Researcher: The target is a bacterial YjbQ family protein, and the site takes in an edge strand and the helix beside it.

Target sequence: MKVHHARIAVRTRGRGFTEVTGEVAAAVAASGVRDGLAVLFSTHTSCSLCIQENADPSARRDMERFLEDLAPEGDPRWTHTAEGPEDSPSHLRSLVTRTSETVPVVAGALALGTWQGIFLCEHRARPRERTLLLTVTGV

Starting minibinder, 64 residues: NRRVLPDGDEEFDAVDTLDSGREAPFRVIVYFGPDDKDPSRMVPKRFLFFNEDGRLTVESEHVD

Backbone model:
Amino acid sequence: MKVHHARIAVRTRGRGFTEVTGEVAAAVAASGVRDGLAVLFSTHTSCSLCIQENADPSARRDMERFLEDLAPEGDPRWTHTAEGPEDSPSHLRSLVTRTSETVPVVAGALALGTWQGIFLCEHRARPRERTLLLTVTGV
Amino acid sequence: NRRVLPDGDEEFDAVDTLDSGREAPFRVIVYFGPDDKDPSRMVPKRFLFFNEDGRLTVESEHVD
């Protein structure tokens, strides 16, 4: 049984989706795990994870618009305002996405479908430095 | 391209194929250390990955 830890550094460009599939795959290859699990964990509450379609930029634009409509900045429904008008929306958007993603490792590779990418979803308006933790474990 | 560094560590260039089909070069540094089960053997222990801009993007290590 092997255990391999990785830290993935991501520079985001503000609200949007940053694909990290390549970084996760690189760590899986380095782990030497043939059959097991890759567990990715976001260490922030104002960004999150998803596994989504990765071929057409219009799909990502639609998803971003959807999140904007669900948790608009400055909406009077948000009463947590001490840290500014974007803080509560960033947490709400994180609530409807994932804090962690688990992908099987099969035959030494992530078992993603052809059209699946692993994404960091940035919910803050300005560019940020984000850290993801990854554990790859198996045989 | 693989390069053996003075301490027996390794450095190599590789490419990642992005979902767009574009190839993105990256560099890996592999640090070797004693095997936990057989300390007379030097095995890969830690990996550093640098993207095409030269930025460190992945740092990983074995825990055994």
């Amino acid at each position: 049984m092997k255990v391999h830890h990785a830290r993935i550094a991501v520079r985001t460009r503000g609200r949007g989706f940053t694909e990290v599939t390549g970084e996760v795959a690189a760590a899986v290859a380095a782990s030497g795990v043939r059959d097991g699990l890759a567990v990715l964990f976001s260490t922030h509450t104002s960004c999150s994870l998803c596994i989504q379609e990765n071929a057409d930029p219009s799909a990502r634009r639609d998803m971003e618009r959807f999140l904007e409509d669900l948790a608009p900045e400055g909406d009077p429904r948000w009463t947590h305002t001490a840290e500014g008008p974007e803080d509560s929306p960033s947490h709400l958007r994180s609530l409807v996405t994932r804090t962690s993603e688990t992908v099987p490792v099969v035959a030494g590779a992530l078992a993603l479908g052809t059209w699946q990418g692993i994404f960091l979803c940035e919910h803050r308006a300005r560019p940020r430095e984000r850290t993801l933790l990854l554990t790859v474990t198996g045989v | 391209n693989r390069r053996v560094l003075p301490d027996g560590d390794e450095e190599f260039d590789a490419v990642d194929t992005l979902d767009s089909g574009r190839e993105a070069p990256f560099r890996v540094i592999v640090y070797f250390g004693p095997d936990d089960k057989d300390p007379s053997r030097m095995v890969p222990k830690r990996f550093l990955f640098f993207n095409e801009d030269g930025r460190l993007t992945v740092e990983s290590e074995h825990v055994d």

Modeller: The binder's last strand pairs with the target's from V3 to A9, while its sheet faces the helix. All structures and outcomes here come from computation, not experiment. Each variant is compared with the parent, the best design so far.

Researcher: Binder E59 pairs backbones with target R7. Judge E59W: does binding drop?

Modeller: Yes, it is predicted to drop, so E59 stays. The variant has no reliable placement on the target, leaving the cause unclear.

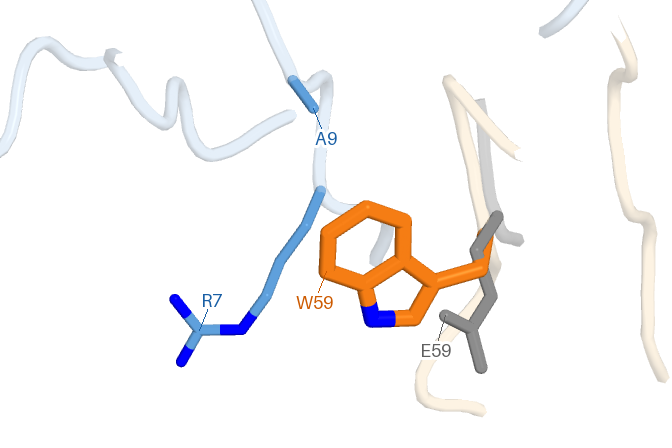
E59W near target R7 and A9, with the old side chain gray, the new one orange and target residues blue. Dashes in these pictures mark polar contacts in a single prediction; the text goes by what most predictions agree on, which may be fewer bonds.

Researcher: In the binder's loops, D19 sits near target E19 and hydrogen-bonds to target N54, while D36 makes no lasting contact. Would D19P with D36A hurt binding?

Modeller: No, the pair is expected to help, and both carry forward. P19 only grazes target E19, and A36 stays out of contact. Removing repulsion between two carboxylates may explain the gain, though neither change is isolated.

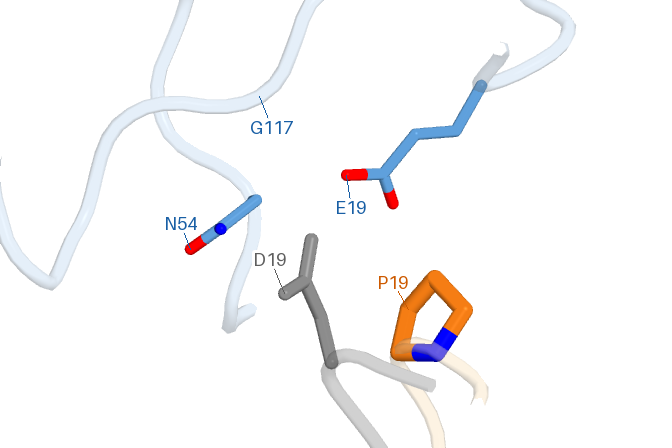
D19P with target E19, N54 and G117.

Researcher: Binder E61 makes backbone hydrogen bonds to target H4 and H5, and H62 bonds to target H4 and rests against S31. How should E61P with H62S rank against the parent?

Modeller: Far below it in predicted binding, with no dependable pose. Proline lacks the amide hydrogen used in strand pairing, and serine lacks histidine's ring, so either could be responsible.

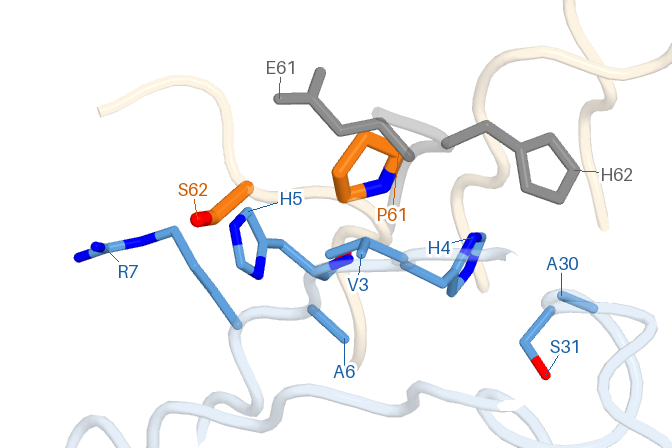
E61P and H62S laid onto the parent's pose, beside target V3 through R7, A30 and S31.

Researcher: Binder T57 pairs with target A9, and E61 likewise uses only its backbone. T57V with E61W: good idea or bad?

Modeller: Good idea: predicted affinity rises sharply, making this the parent. The pairing survives, V57 meets target E23, and W61 lies across target H5, A6 and R7. Binder L18 also gains target T21 and G22, and P19 reaches target L112, though H62 loses a backbone bond. Added packing probably helps, but the credit cannot be divided.

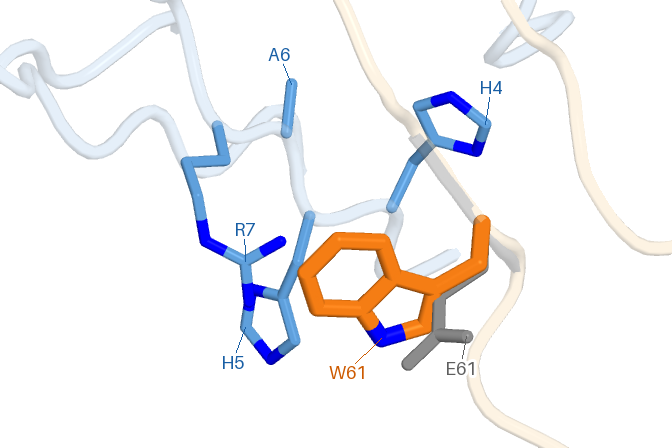
E61W with target H4, H5, A6 and R7.

Researcher: Judge V57I with W61G, replacing those side chains on target E23 and H5 through R7: does binding drop?

Modeller: Yes, steeply, in the prediction. Both positions keep their strand pairing but lose their packing. The binder shifts, and its S60 loses a hydrogen bond to target H4. Glycine plausibly loosens the strand as well as removing the ring, though isoleucine may contribute.

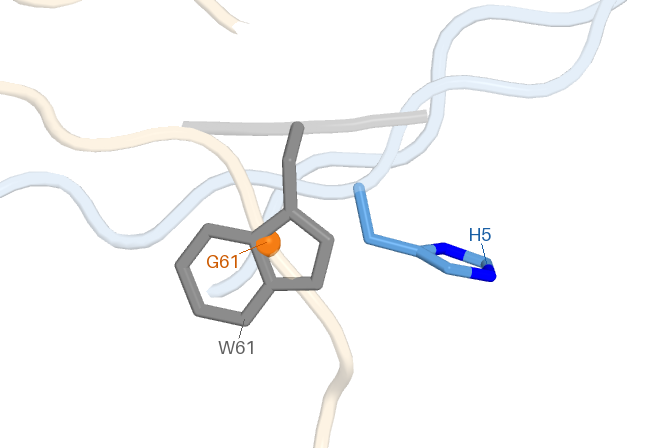
W61G beside target H5, with the parent laid onto the new pose.

Researcher: Binder V57 touches target E23, and V58 touches target I8 and E23. Would V57L with V58I hurt?

Modeller: Yes, it's predicted to hurt, so both valines stay. L57 loses target E23, while I58 keeps its partners and binder D16 picks up target A26. The larger side chains may fit less neatly where strand meets helix.

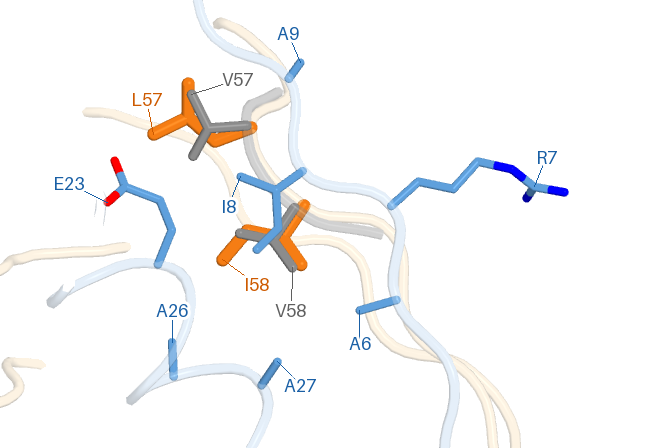
V57L and V58I among target residues including I8, A9 and E23.

Researcher: F26, in the binder's third strand, covers target G22, E23 and A26. Where should F26R rank?

Modeller: Below the parent in modelled binding. Arginine hydrogen-bonds to the backbone of target G22 but gives up the packing. Glycine and alanine leave a shallow patch on the helix, which probably suits a flat ring better than a flexible, charged chain.

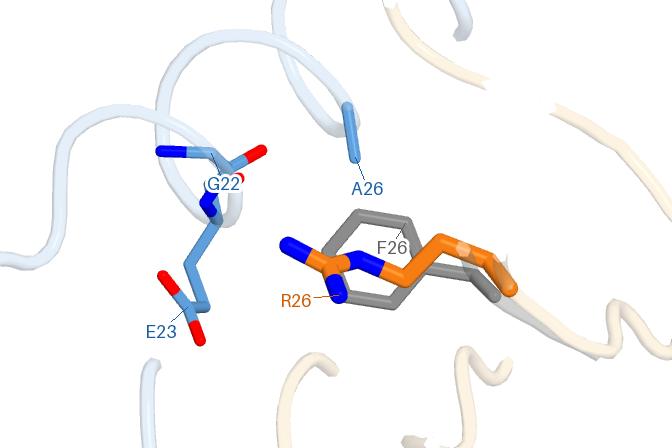
F26R with target G22, E23 and A26.

Researcher: Binder S60 hydrogen-bonds to target H4 and nestles against H4 and A6. Is S60N a good idea?

Modeller: A bad one: predicted binding falls a long way. Asparagine turns to target A27, bonding to its backbone, and binder H62 loses target S31. Serine seems small enough to fit here while supplying a hydroxyl to the histidine.

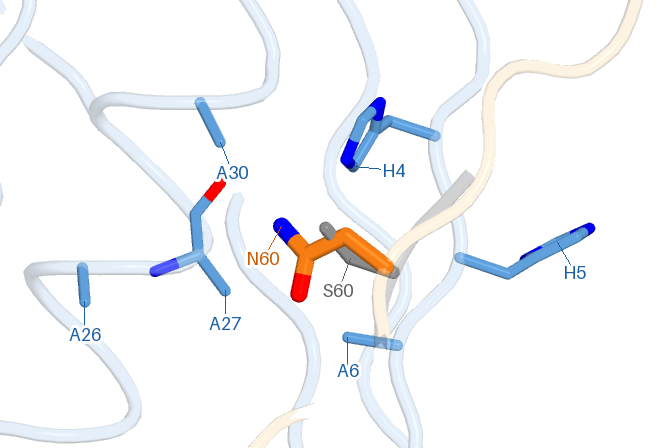
S60N among target residues including H4, A6 and A27.

Researcher: D16, in the binder's second strand, only brushes target A25 and A26. Judge D16Y: does binding drop?

Modeller: No, it is predicted to climb, and this becomes the parent. Y16 settles on target A26 and A29, and binder A24 gains target G22. A ring likely covers those alanine methyl groups better than a short carboxylate can.

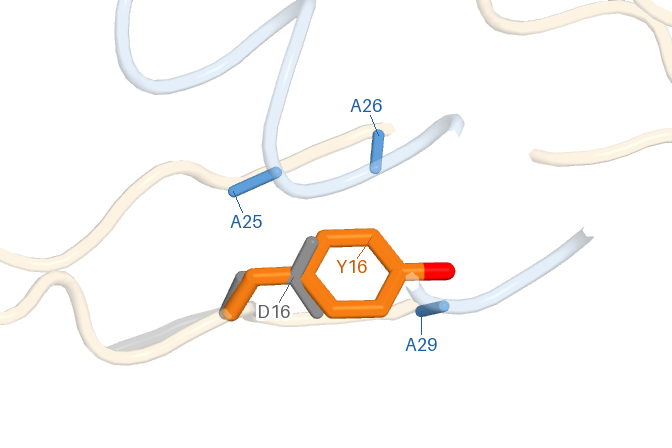
D16Y with target A25, A26 and A29.

Researcher: Binder F26 lies on target G22, E23 and A26, and V58 on target I8 and E23. Would F26W with V58Y hurt?

Modeller: Yes, it's predicted to hurt badly, and no convincing complex emerges. Crowding is a reasonable guess, since both side chains grow, but there are no trustworthy contacts to confirm it.

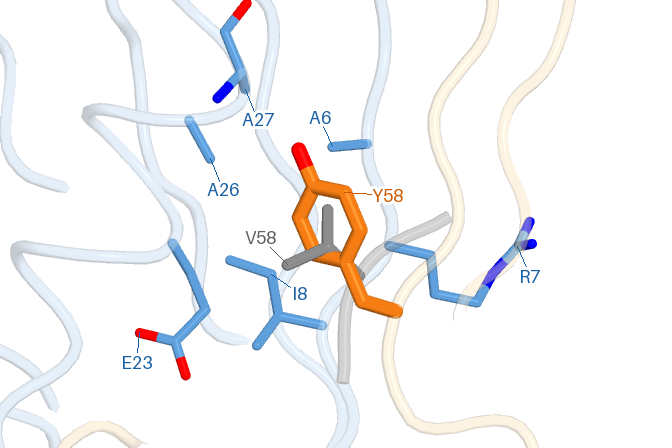
V58Y among target residues including I8, E23 and A27.

Researcher: In this parent, E59 has a salt bridge to target R7 as well as its backbone bond. How should E59Y rank?

Modeller: Far below the parent in computed binding, without a settled pose. Tyrosine cannot replace the charge. Tryptophan also fares poorly, from a parent lacking that bridge, so aromatic bulk may be a problem in itself.

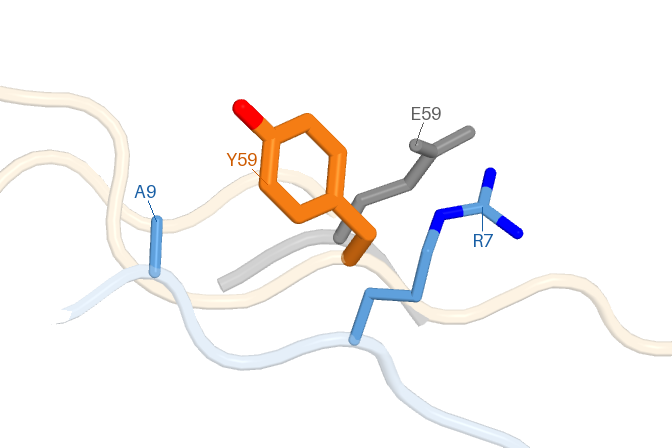
E59Y laid onto the parent's pose, near target R7 and A9.

Researcher: Binder Y16 rests on target A26 and A29. Y16F: good idea or bad?

Modeller: Neither, really. Predicted binding holds steady, and Y16 stays. Phenylalanine covers the same alanines, although binder A24 loses target G22. That suggests the ring matters more than the hydroxyl.

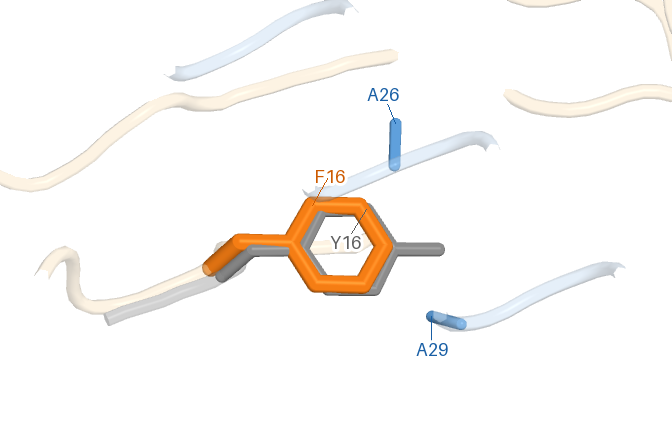
Y16F with target A26 and A29.

Researcher: Binder S60 holds target H4 and A6, and W61 spans target H4 through R7. Judge S60I with W61Q: does binding drop?

Modeller: Yes, the predicted drop is large. The binder shifts, with I60 against target I8, E23 and A27, and Q61 pairing with target R7 instead of H5. Binder Y16, L18 and A24 each lose a helix contact. The strand appears to slip out of register, and either change could drive that.

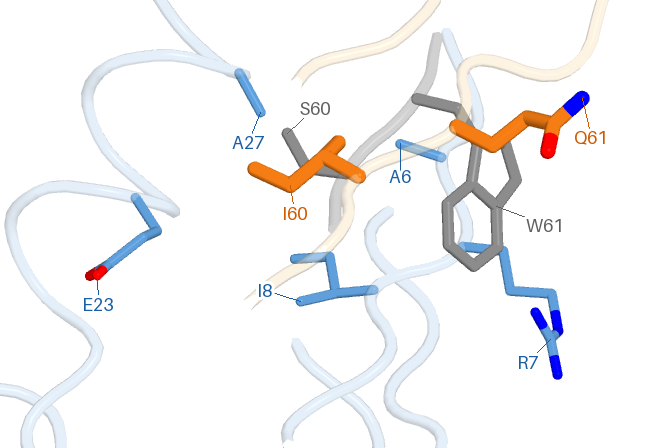
S60I and W61Q near target R7, I8, E23 and A27, with the parent laid onto the new pose.

Researcher: Binder loop residue R55 leans on target R11, putting two positive charges together. Would R55L hurt?

Modeller: No real effect is expected, and R55 stays. Leucine keeps the contact without the like charge, so that repulsion probably costs little.

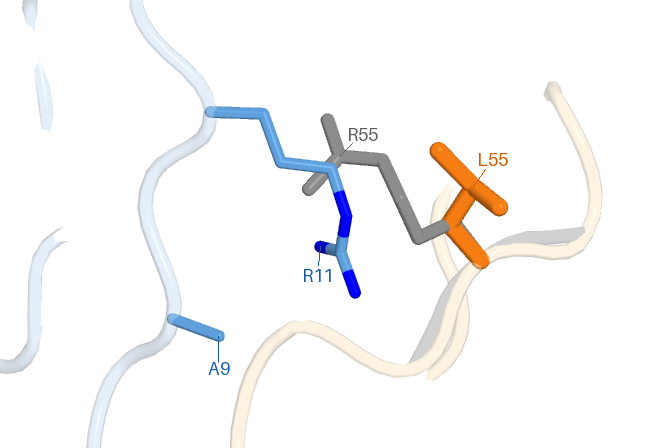
R55L with target A9 and R11.

Researcher: On the binder's sheet, L18 touches target T21 and G22, and A24 touches that same glycine. How should L18F with A24I rank?

Modeller: Below the parent, by prediction. F18 lies on target E19 and T21, and I24 has no stable contact. Binder Y16 trades target A26 and A29 for G22 and A25, while P19 moves from target L112 to T114. The extra bulk may unseat the sheet from its place on the helix.

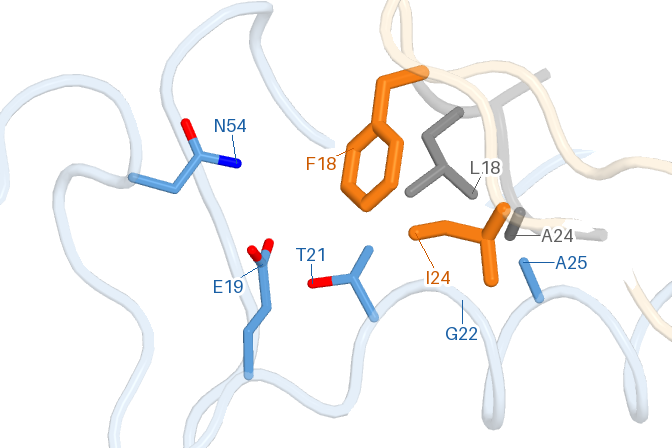
L18F and A24I with target E19, T21, G22, A25 and N54.

Researcher: Binder W61 covers target H5, A6 and R7. Is W61Y a good idea or bad?

Modeller: Neither: modelled binding is about the same, so W61 stays. Tyrosine keeps the backbone bonds, but its packing narrows to target H5. An aromatic ring against that histidine may be enough.

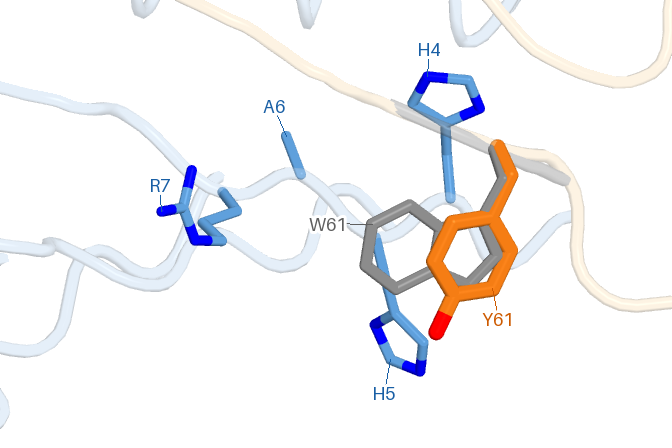
W61Y with target H4, H5, A6 and R7.

Researcher: R22, in the binder's third strand, forms a salt bridge with target E19, and R55 touches target R11. Judge R22N with R55Y: does binding drop?

Modeller: No, it is predicted to hold steady, and the parent stands. N22 has no lasting contact, while Y55 lies against target R11 and hydrogen-bonds to it. A loss and a gain may cancel, or both may be minor.

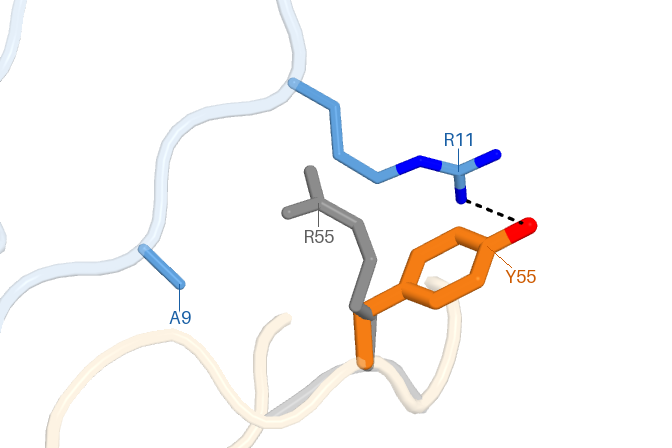
R55Y with target A9 and R11.

Researcher: F47, in the binder's fourth strand, contacts target H4 and A30. Near the binder's end, V63 pairs with target V3 and touches V3 and H5. Would F47D with V63L hurt?

Modeller: Yes, it's predicted to hurt. D47 hardly reaches either partner, L63 keeps its packing but loses the backbone bond, and binder H62 loses its bond to target H4 and contact with S31. This end of the interface seems to loosen, through either change or both.

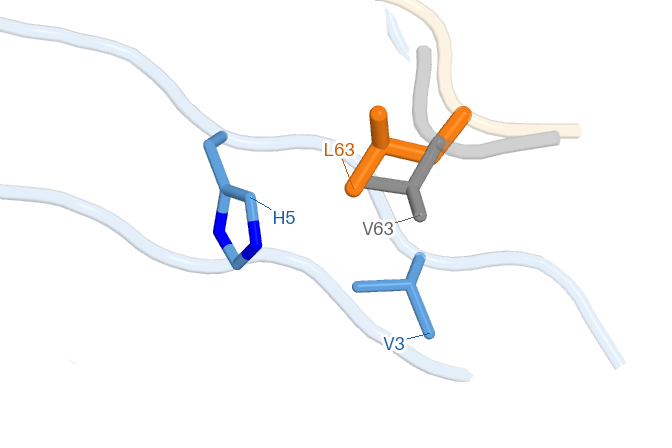
V63L with target V3 and H5.

Researcher: Which design ranks best overall?

Modeller: The one carrying D16Y, D19P, D36A, T57V and E61W. Its predicted binding is far better than the start's, and its interface is modelled with confidence.

Final sequence: NRRVLPDGDEEFDAVYTLPSGREAPFRVIVYFGPDAKDPSRMVPKRFLFFNEDGRLVVESWHVD

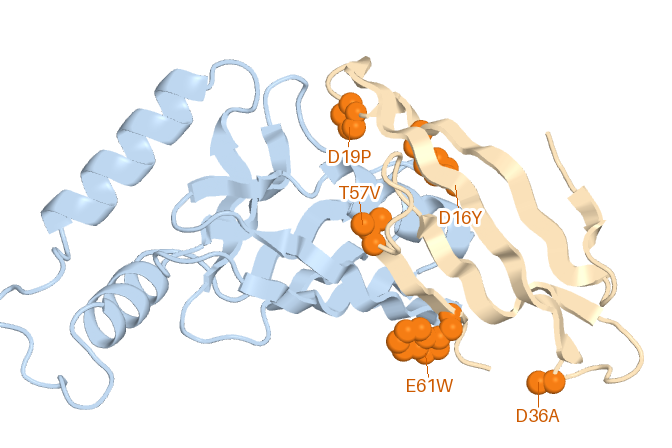
The final complex, with the target pale blue, the binder pale orange and side chains that differ from the start as orange spheres.

Researcher: So what does this target want from a binder?

Modeller: The predictions favor binder residues 57 to 63 paired in register with target A9 to V3. Single changes support glutamate at 59 beside target R7, a small hydrogen-bonding serine at 60 beside target H4, and either tryptophan or tyrosine at 61 over target H5. Valines at 57, 58 and 63 and histidine at 62 are also favored, though only on the evidence of paired changes.

Against the helix's glycine and alanines, the predictions favor a nonpolar binder face: tyrosine or phenylalanine at 16 and phenylalanine at 26, alongside L18, A24, F47 and F49. Binder position 55 is tolerant, and position 19 may be better without an acid near target E19. They argue against proline or glycine in the pairing strand, aromatics at 59, larger residues at 60, charges replacing the rings on the helix, and extra bulk where the binder already fits closely.